# Designing a nanobody against a Bifidobacterium DUF4160 protein

A glutamate on a helix is the landmark of this site on the target, a DUF4160 domain-containing protein from Bifidobacterium. The starting nanobody both rests against it and hydrogen-bonds to its backbone. All structures and binding effects described here come from computation, and none has been measured in a laboratory.

Target sequence: MPGLYRIGGFLIYFWVNESNEPIHVHVARGKQSPAAAKFWILQNGDVRMEKASPDMSAKEIRGITDFLRSVAPDIVMTWQEVFGYVRFYD

Starting nanobody (VHH): EVQLVESGGGLVQAGESLRLSCAASGSSISNAYVGWYRQPPGKQREGVAAILKNGIILYAESVKGRFAISKANAKNTVYLQMNSLRPEDTAVYYCKVRIGGIDYWGQGTQVTVSS

This is the structural model for those sequences.
Amino acid sequence: MPGLYRIGGFLIYFWVNESNEPIHVHVARGKQSPAAAKFWILQNGDVRMEKASPDMSAKEIRGITDFLRSVAPDIVMTWQEVFGYVRFYD
Amino acid sequence: EVQLVESGGGLVQAGESLRLSCAASGSSISNAYVGWYRQPPGKQREGVAAILKNGIILYAESVKGRFAISKANAKNTVYLQMNSLRPEDTAVYYCKVRIGGIDYWGQGTQVTVSS
């Protein structure tokens, strides 16, 4: 499976060639998509949506945001394994 | 102690395939992070594909659907199958494993894709 998590019909992932960007994840319904939402993982473990997906309701956005906050430390660890460093948006 | 040797690189034409191998010695890679990285001419090294410790596979967007990472634990070897090669895939390809919190790198193998 090409993603870190699958929850509520959504796939949460990042690409391994994103080396010049702050740590983030994409969120798409079902499969990877150019229309995926994008969330920054912040230094304090909060998250900030950079790009919305037309496929996500406000309730779904809140649910995904809560989930991402709960797993943010694991995402940071995985990003560091892949890239060797982490840079935060903020 | 831990050594990685890449092989399988070469010169090919666009649209052709190559299979890279990374043979590990000195430690098992069965429960290790393994990854392929590449450094195109004049550019920084970038990730290509990875198998995480929990078995999750991640790709670079530019290679998804064309490249496939795998490993054969019995041979202590990581593979990268590269299909539908393009000139922009030209790079030195490196494997990395992470064992005991330490990253080990191979020496690299050159892949050159001509149009």
């Amino acid at each position: 499976m090409p993603g870190l998590y699958r929850i509520g019909g959504f796939l949460i992932y990042f690409w391994v060639n994103e080396s010049n960007e702050p740590i983030h994840v994409h969120v798409a319904r079902g499969k990877q998509s150019p229309a995926a939402a994008k969330f920054w993982i912040l230094q304090n473990g909060d998250v900030r949506m950079e790009k919305a997906s037309p496929d996500m309701s406000a309730k779904e956005i809140r649910g995904i945001t809560d989930f991402l906050r709960s797993v943010a430390p694991d995402i940071v660890m995985t990003w560091q394994e892949v890239f060797g460093y982490v840079r935060f948006y903020d | 102690e831990v050594q990685l040797v890449e092989s399988g690189g070469g010169l090919v034409q666009a649209g052709e395939s190559l299979r890279l191998s990374c043979a590990a010695s000195g430690s098992s890679i069965s429960n290790a992070y393994v990854g392929w990285y590449r450094q195109p001419p004049g550019k920084q090294r970038e990730g290509v594909a990875a198998i995480l410790k929990n078995g999750i596979i991640l790709y670079a967007e530019s290679v998804k659907g064309r490249f496939a990472i795998s490993k054969a634990n019995a041979k202590n070897t990581v593979y990268l199958q590269m299909n539908s090669l393009r000139p922009e895939d030209t790079a030195v390809y490196y494997c990395k494993v992470r064992i005991g919190g330490i990253d080990y790198w191979g020496q690299g193998t050159q892949v050159t894709v001509s149009s």

Residues are numbered sequentially along each chain, without an antibody numbering scheme. The glutamate is target E81. On its helix, binder Y33 in CDR1 covers E81 and V82, while binder L52 in CDR2 meets T78. From CDR3, R98 leans on target E81 and K96 hydrogen-bonds to its backbone. Framework Y37 bonds to the backbone of target V82.

Elsewhere, binder I56 touches target L4, binder L58 sits against target L4, F14 and V16, and binder Y59 pairs backbone to backbone with V16. Just past CDR2, framework A60, E61 and K64 meet the target loop residues W15, N17 and Q32.

## Candidate 1: L58→V and Y59→K

If the binder takes on L58→V and Y59→K, its engagement with the target will likely be greatly impaired. No reliable bound structure emerges. Valine may be too short to reach target L4, F14 and V16 as leucine does, and lysine puts a charge where an aromatic ring was. Their effects cannot be separated here.

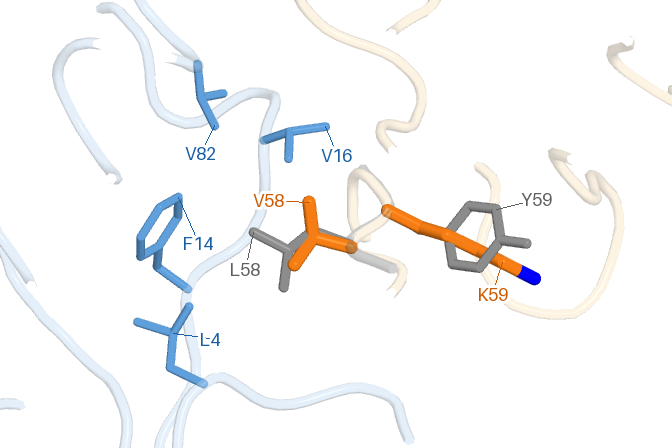
L58→V and Y59→K laid onto the earlier pose near target L4, F14, V16 and V82, with old side chains gray, new ones orange and target residues blue. Dashes in these pictures mark polar contacts in a single prediction; the text follows the consensus of the predictions, so the two can differ.

## Candidate 2: L58→R

Following L58→R, predicted affinity falls sharply relative to the starting design. The model cannot place this binder with confidence. Leucine lies against the nonpolar target residues L4, F14 and V16, where arginine would probably shed water without finding a partner for its charge.

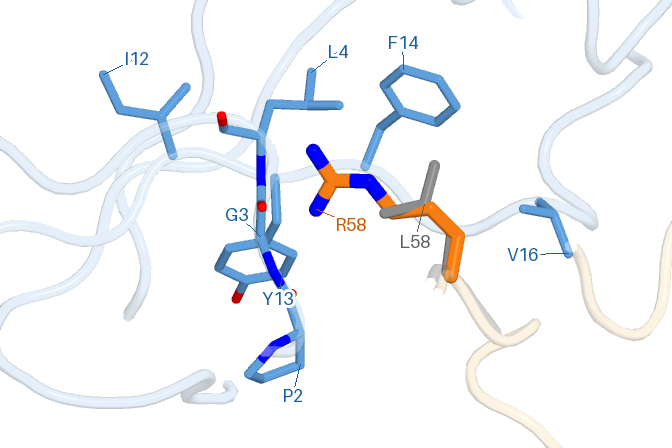
L58→R laid onto the earlier pose, among target residues including L4, F14 and V16.

## Candidate 3: L52→I

In silico, L52→I should lower affinity for the target. Isoleucine still contacts target T78. Binder K53 even gains a salt bridge with target D74, and binder L58 reaches target G3. These contacts do not explain the decline, although branching closer to the backbone may fit the helix less well.

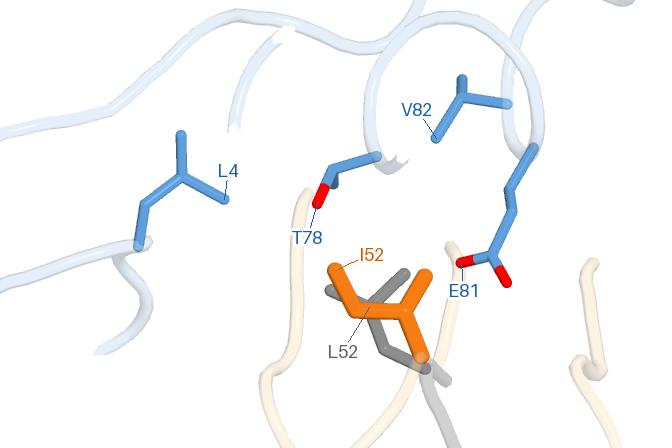
L52→I beside target L4, T78, E81 and V82.

## Candidate 4: K96→T

For this binder, K96→T is predicted to hinder binding. The long CDR3 lysine donates a hydrogen bond to the backbone of target E81, whereas threonine, probably too short, makes no lasting contact. Binder L52 also moves from target T78 to E81 and V82, binder K53 gains a backbone hydrogen bond with E81, and binder I56 leaves target L4.

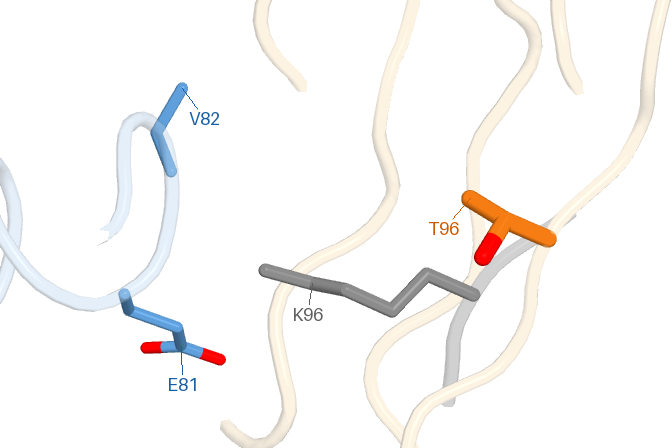
K96→T with target E81 and V82.

## Candidate 5: K53→Y

If the binder acquires K53→Y, its engagement will likely be much weaker. This CDR2 lysine only grazes target E81, yet the tyrosine variant has no dependable bound arrangement. So faint a contact does not account for the loss. Removing a positive charge near the acidic helix, or adding a bulky ring, may contribute.

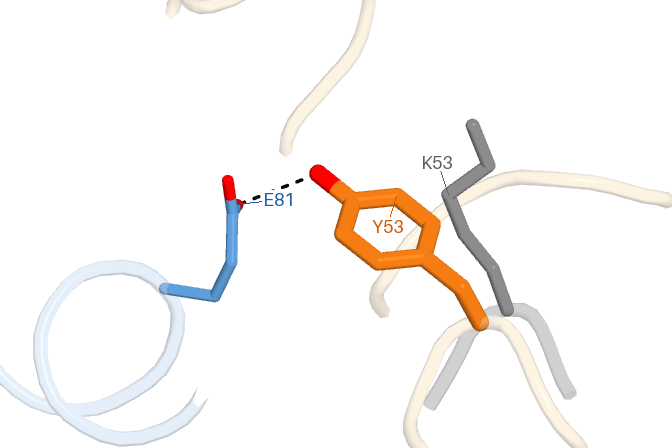
K53→Y next to target E81.

## Candidate 6: N54→S and I99→V

Following N54→S and I99→V, predicted affinity increases over the starting design. This becomes the best design so far, and both substitutions are carried forward. Neither position 54 in CDR2 nor position 99 in CDR3 holds a persistent target contact, before or after.

Around them, binder L52 trades target T78 for E81 and V82, and binder K53 gains a backbone hydrogen bond with E81. Binder Y37 loses its bond to target V82, and binder I56 draws back from target L4. Much the same shift accompanies the decline in candidate 4, so it does not explain this gain. The benefit may be indirect, through loop shape, and cannot be assigned to either substitution.

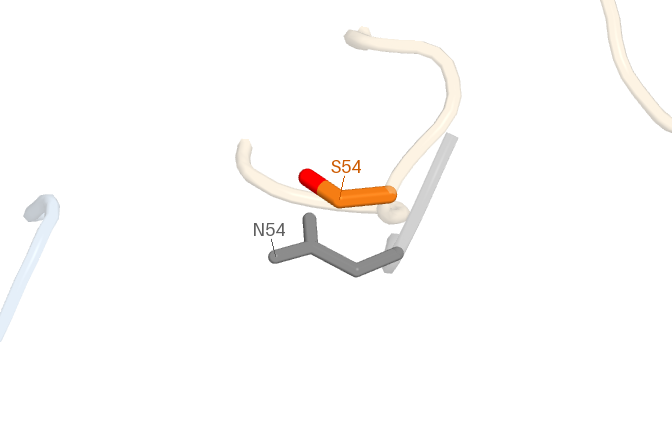
N54→S, with no target residue near enough to be drawn.

## Candidate 7: I56→L and Y59→N

In silico, I56→L with Y59→N should lower affinity substantially. Leucine settles against target M1 and L4, where isoleucine only brushes G3 and L4. Asparagine keeps the backbone bond with target V16 but lacks the contact with target P2 that tyrosine makes in the best design so far. Aromatic rings pack well on proline, so that loss is a plausible cause, though it is not isolated.

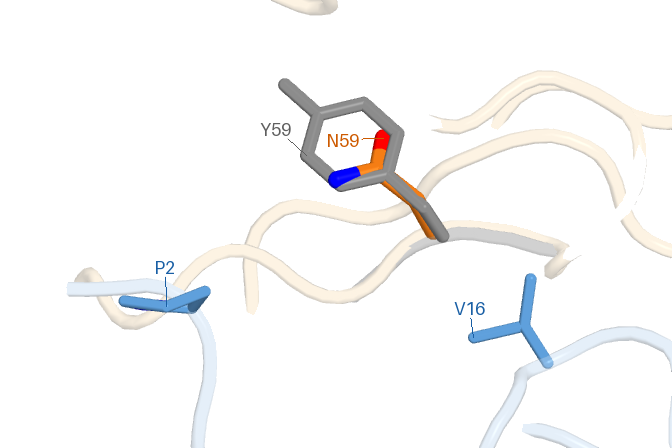
Y59→N with target P2 and V16.

## Candidate 8: Y33→T and Y59→K

For this binder, Y33→T with Y59→K is expected to hinder binding severely. Threonine retains target E81 but no longer reaches V82. Lysine retains the backbone bond with target V16 but gives up P2. Binder L52 and K53 also lose their hold on the helix.

New hydrogen bonds link binder Y37 and K96 to the backbone of target V82, and binder Q44 to target N20. They apparently cannot make up for the lost packing.

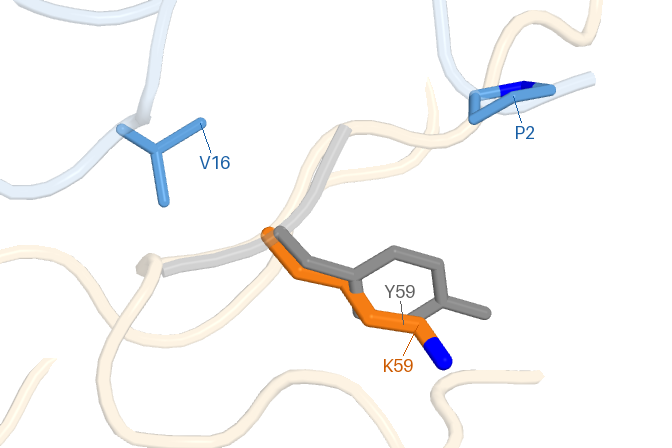
Y59→K beside target P2 and V16.

## Candidate 9: K53→N and Y59→L

If the binder takes on K53→N and Y59→L, its engagement will likely be impaired. Asparagine loses lysine's contacts with target E81, while leucine preserves both the packing on target P2 and the backbone bond with V16. Binder L52 leaves target E81 and V82, and binder Y37, I56 and L58 pick up target V82, L4 and G3, respectively.

The decline is milder than in the previous two candidates. That fits a role for nonpolar contact with target P2, although the accompanying substitutions differ.

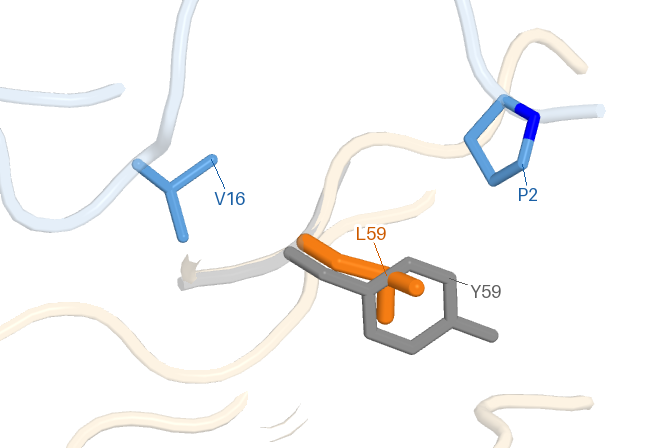
Y59→L near target P2 and V16.

## Candidate 10: D103→N

Following D103→N, computed affinity drops far below that of the best design so far. Neither side chain at this CDR3 position steadily touches the target. Even so, binder L52 loses target V82, binder Y59 loses target P2, and binder R98 loses a hydrogen bond to the backbone of target E81. The aspartate's charge may help organize CDR3, but no direct target contact explains the effect.

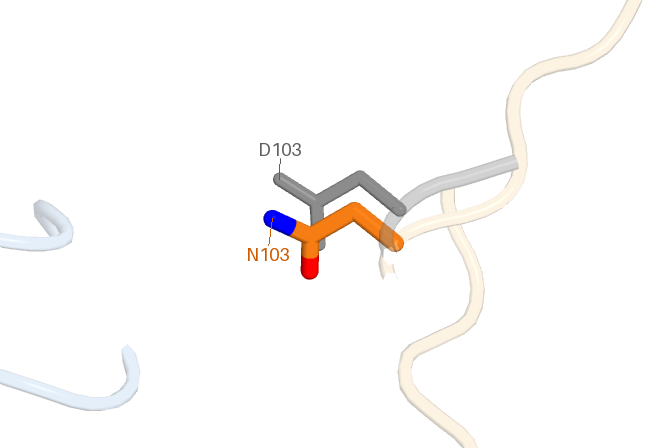
D103→N, with no target residue close enough to show.

## Candidate 11: L52→Q and L58→F

In silico, L52→Q with L58→F should greatly reduce affinity. The complex cannot be modelled with confidence. Glutamine brings a polar amide to where leucine meets target E81 and V82, and phenylalanine may be too large for the space by target L4, F14 and V16. Either or both could be responsible.

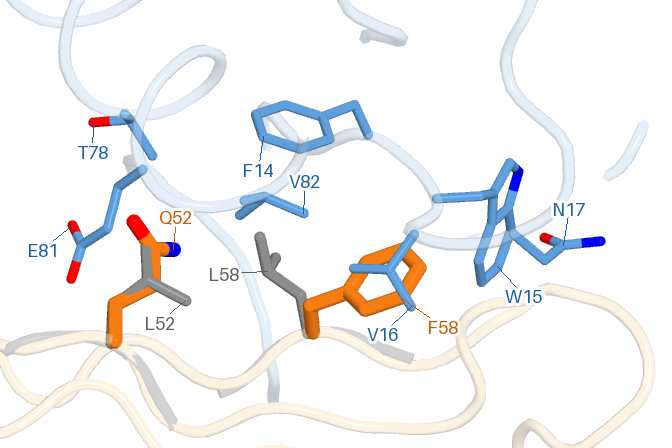
L52→Q and L58→F laid onto the earlier pose near target F14, V16, T78, E81 and V82.

## Candidate 12: Y33→N

For this binder, Y33→N is predicted to be a major hindrance to binding. No convincing binding mode remains. Tyrosine spreads a broad ring over target E81 and V82, and a small, polar asparagine probably cannot cover that surface. Because the substitution comes alone, the loss can be traced to position 33.

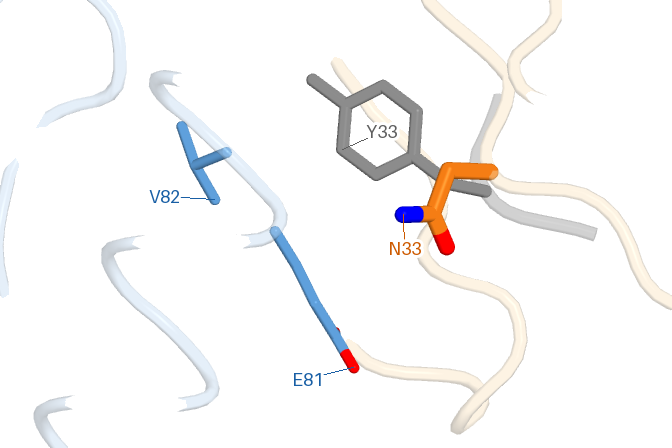
Y33→N with target E81 and V82.

## Candidate 13: L52→Y and Y59→R

With L52→Y and Y59→R, the binder's engagement will likely be severely impaired. Its position on the target becomes uncertain. Tyrosine may crowd target E81 and V82 where leucine fits, and arginine replaces the ring against target P2 with a flexible, charged chain. This pair does not show which matters more.

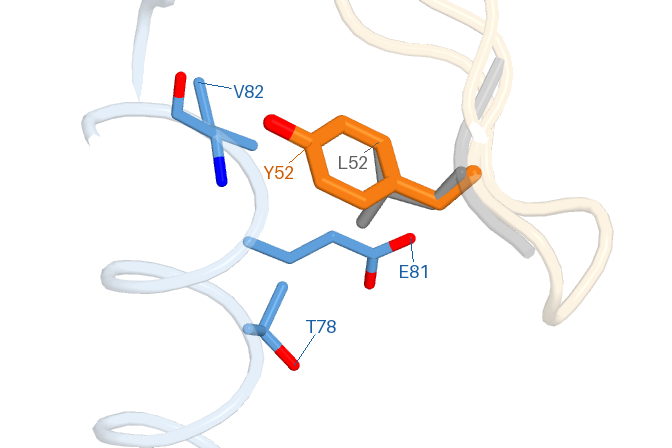
L52→Y laid onto the earlier pose beside target T78, E81 and V82.

## Candidate 14: Y33→W

Following Y33→W, modelled affinity decreases steeply from the best design so far. There is no trustworthy pose to inspect. Tryptophan is aromatic too, but it is larger and lacks the hydroxyl. Together with Y33→N, this suggests that the surface at target E81 and V82 suits the particular size and shape of tyrosine.

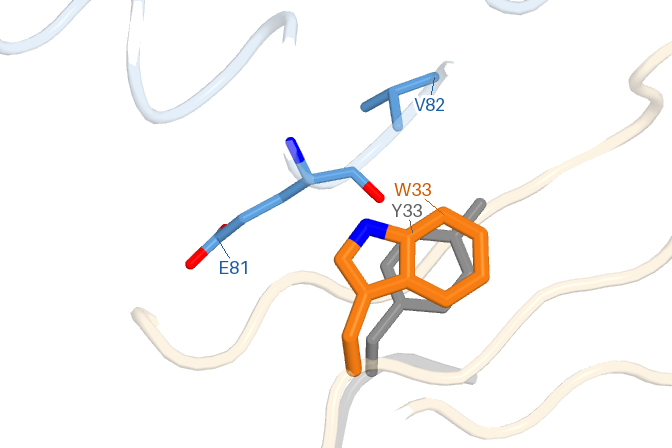
Y33→W beside target E81 and V82.

## Candidate 15: L52→R

In silico, L52→R should lower affinity by a wide margin. Leucine's packing on target E81 and V82 gives way to an unresolved complex. Target D74 and E81 might look like partners for arginine, but nearby opposite charges do not guarantee a salt bridge. The position seems to need leucine's compact, nonpolar shape, which even isoleucine does not match.

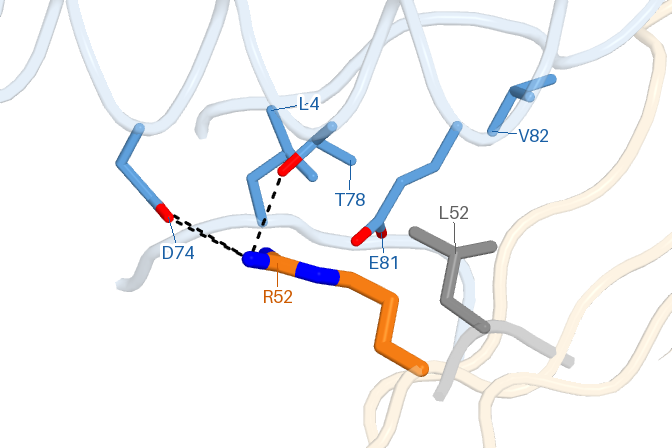
L52→R among target L4, D74, T78, E81 and V82.

## Candidate 16: I56→E

For this binder, I56→E is predicted to help binding. It joins N54→S and I99→V in the best design so far. Isoleucine at this CDR2 position hardly reaches target G3 and L4, whereas glutamate forms a salt bridge with R6 on a target strand. Little packing is sacrificed for a complementary charge, which probably explains the gain.

Next door, binder I57 forms a backbone-to-backbone hydrogen bond with target G3. At the helix, binder Y37 regains the backbone of target V82, binder L52 returns from target E81 and V82 to T78, and binder K53 releases its bond to E81.

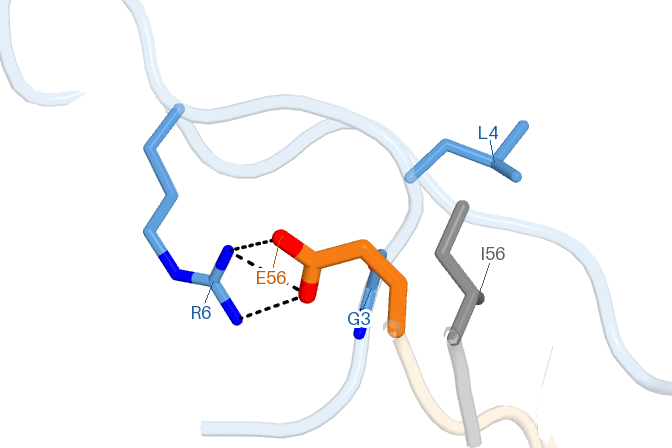
I56→E with target G3, L4 and R6.

## Candidate 17: L58→I

If the binder adopts L58→I, its engagement will likely be far weaker. Leucine now nestles against target G3, L4, F14 and V16, but its isomer yields no reliable complex. Since size and hydrophobicity hardly change, shape is the probable cause: isoleucine branches nearer the backbone, as does the valine of candidate 1.

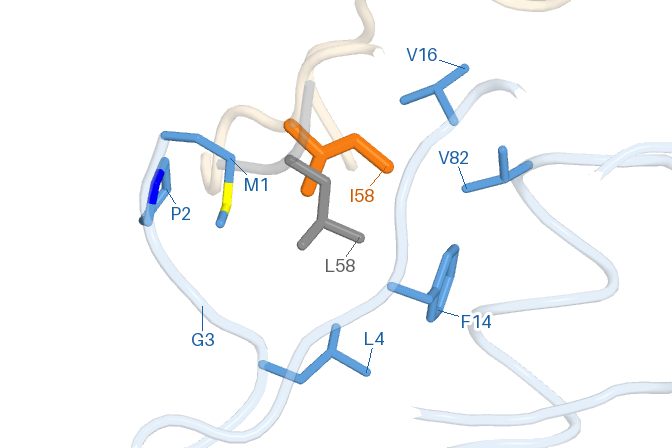
L58→I among target residues including G3, L4, F14 and V16.

## Candidate 18: Y33→N and Y59→I

Following Y33→N and Y59→I, expected affinity is much lower than that of the best design so far. The rings covering target E81, V82 and P2 are gone, and the model settles on no clear placement. Y33→N is already strongly unfavorable alone in candidate 12, so this says little about isoleucine at position 59.

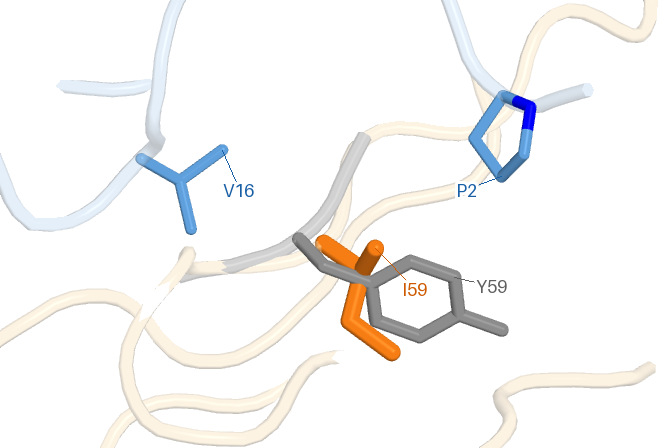
Y59→I laid onto the earlier pose near target P2 and V16.

## Candidate 19: I57→P and L58→I

In silico, I57→P with L58→I should cut affinity sharply. The bound geometry is again uncertain. Binder I57 lies against target P2 and pairs with the backbone of target G3. Proline, rigid and lacking an amide hydrogen, could disturb that pairing. However, L58→I alone produces a large predicted loss, so proline's share is unknown.

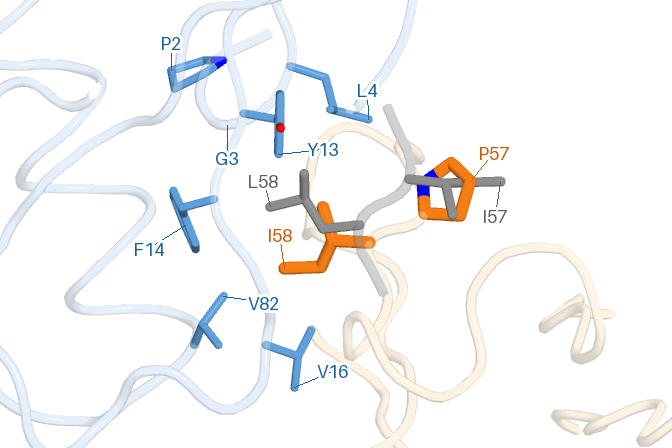
I57→P and L58→I near target P2, G3, L4, F14 and V16.

## The design with N54→S, I56→E and I99→V

The best design overall is candidate 16, which carries N54→S, I56→E and I99→V. It is predicted to bind far better than the starting nanobody, and its interface is modelled with confidence.

Final sequence: EVQLVESGGGLVQAGESLRLSCAASGSSISNAYVGWYRQPPGKQREGVAAILKSGEILYAESVKGRFAISKANAKNTVYLQMNSLRPEDTAVYYCKVRVGGIDYWGQGTQVTVSS

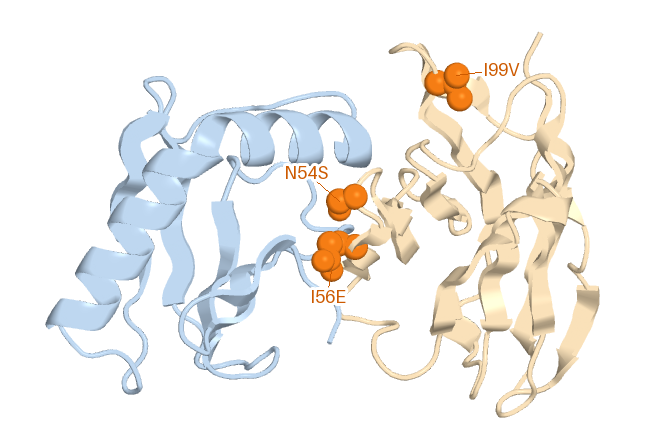
The whole final complex, with the target pale blue, the binder pale orange and the side chains of S54, E56 and V99 as orange spheres.

## What this target wants from a binder

The predictions favor a CDR2 that lies closely along the target's N-terminal region. Leucine at binder position 58 fits target G3, L4, F14 and V16, flanked by backbone hydrogen bonds from binder I57 and Y59. Tyrosine is the safest choice at 59, where it also covers target P2, although its replacements are tested only in pairs. At binder position 56, glutamate is favored as a partner for target R6.

On the target helix bearing T78, E81 and V82, the predictions favor tyrosine at binder position 33, leucine at 52, and lysine at 96 to reach the backbone. Binder K53 and D103 are worth keeping despite little or no direct contact, and S54 and V99 are supported as a pair.

The changes to avoid are arginine or isoleucine in place of either packing leucine, and a smaller or larger side chain at binder position 33. The predicted gains come from positions that make little or no contact beforehand, with the closely fitted side chains left intact.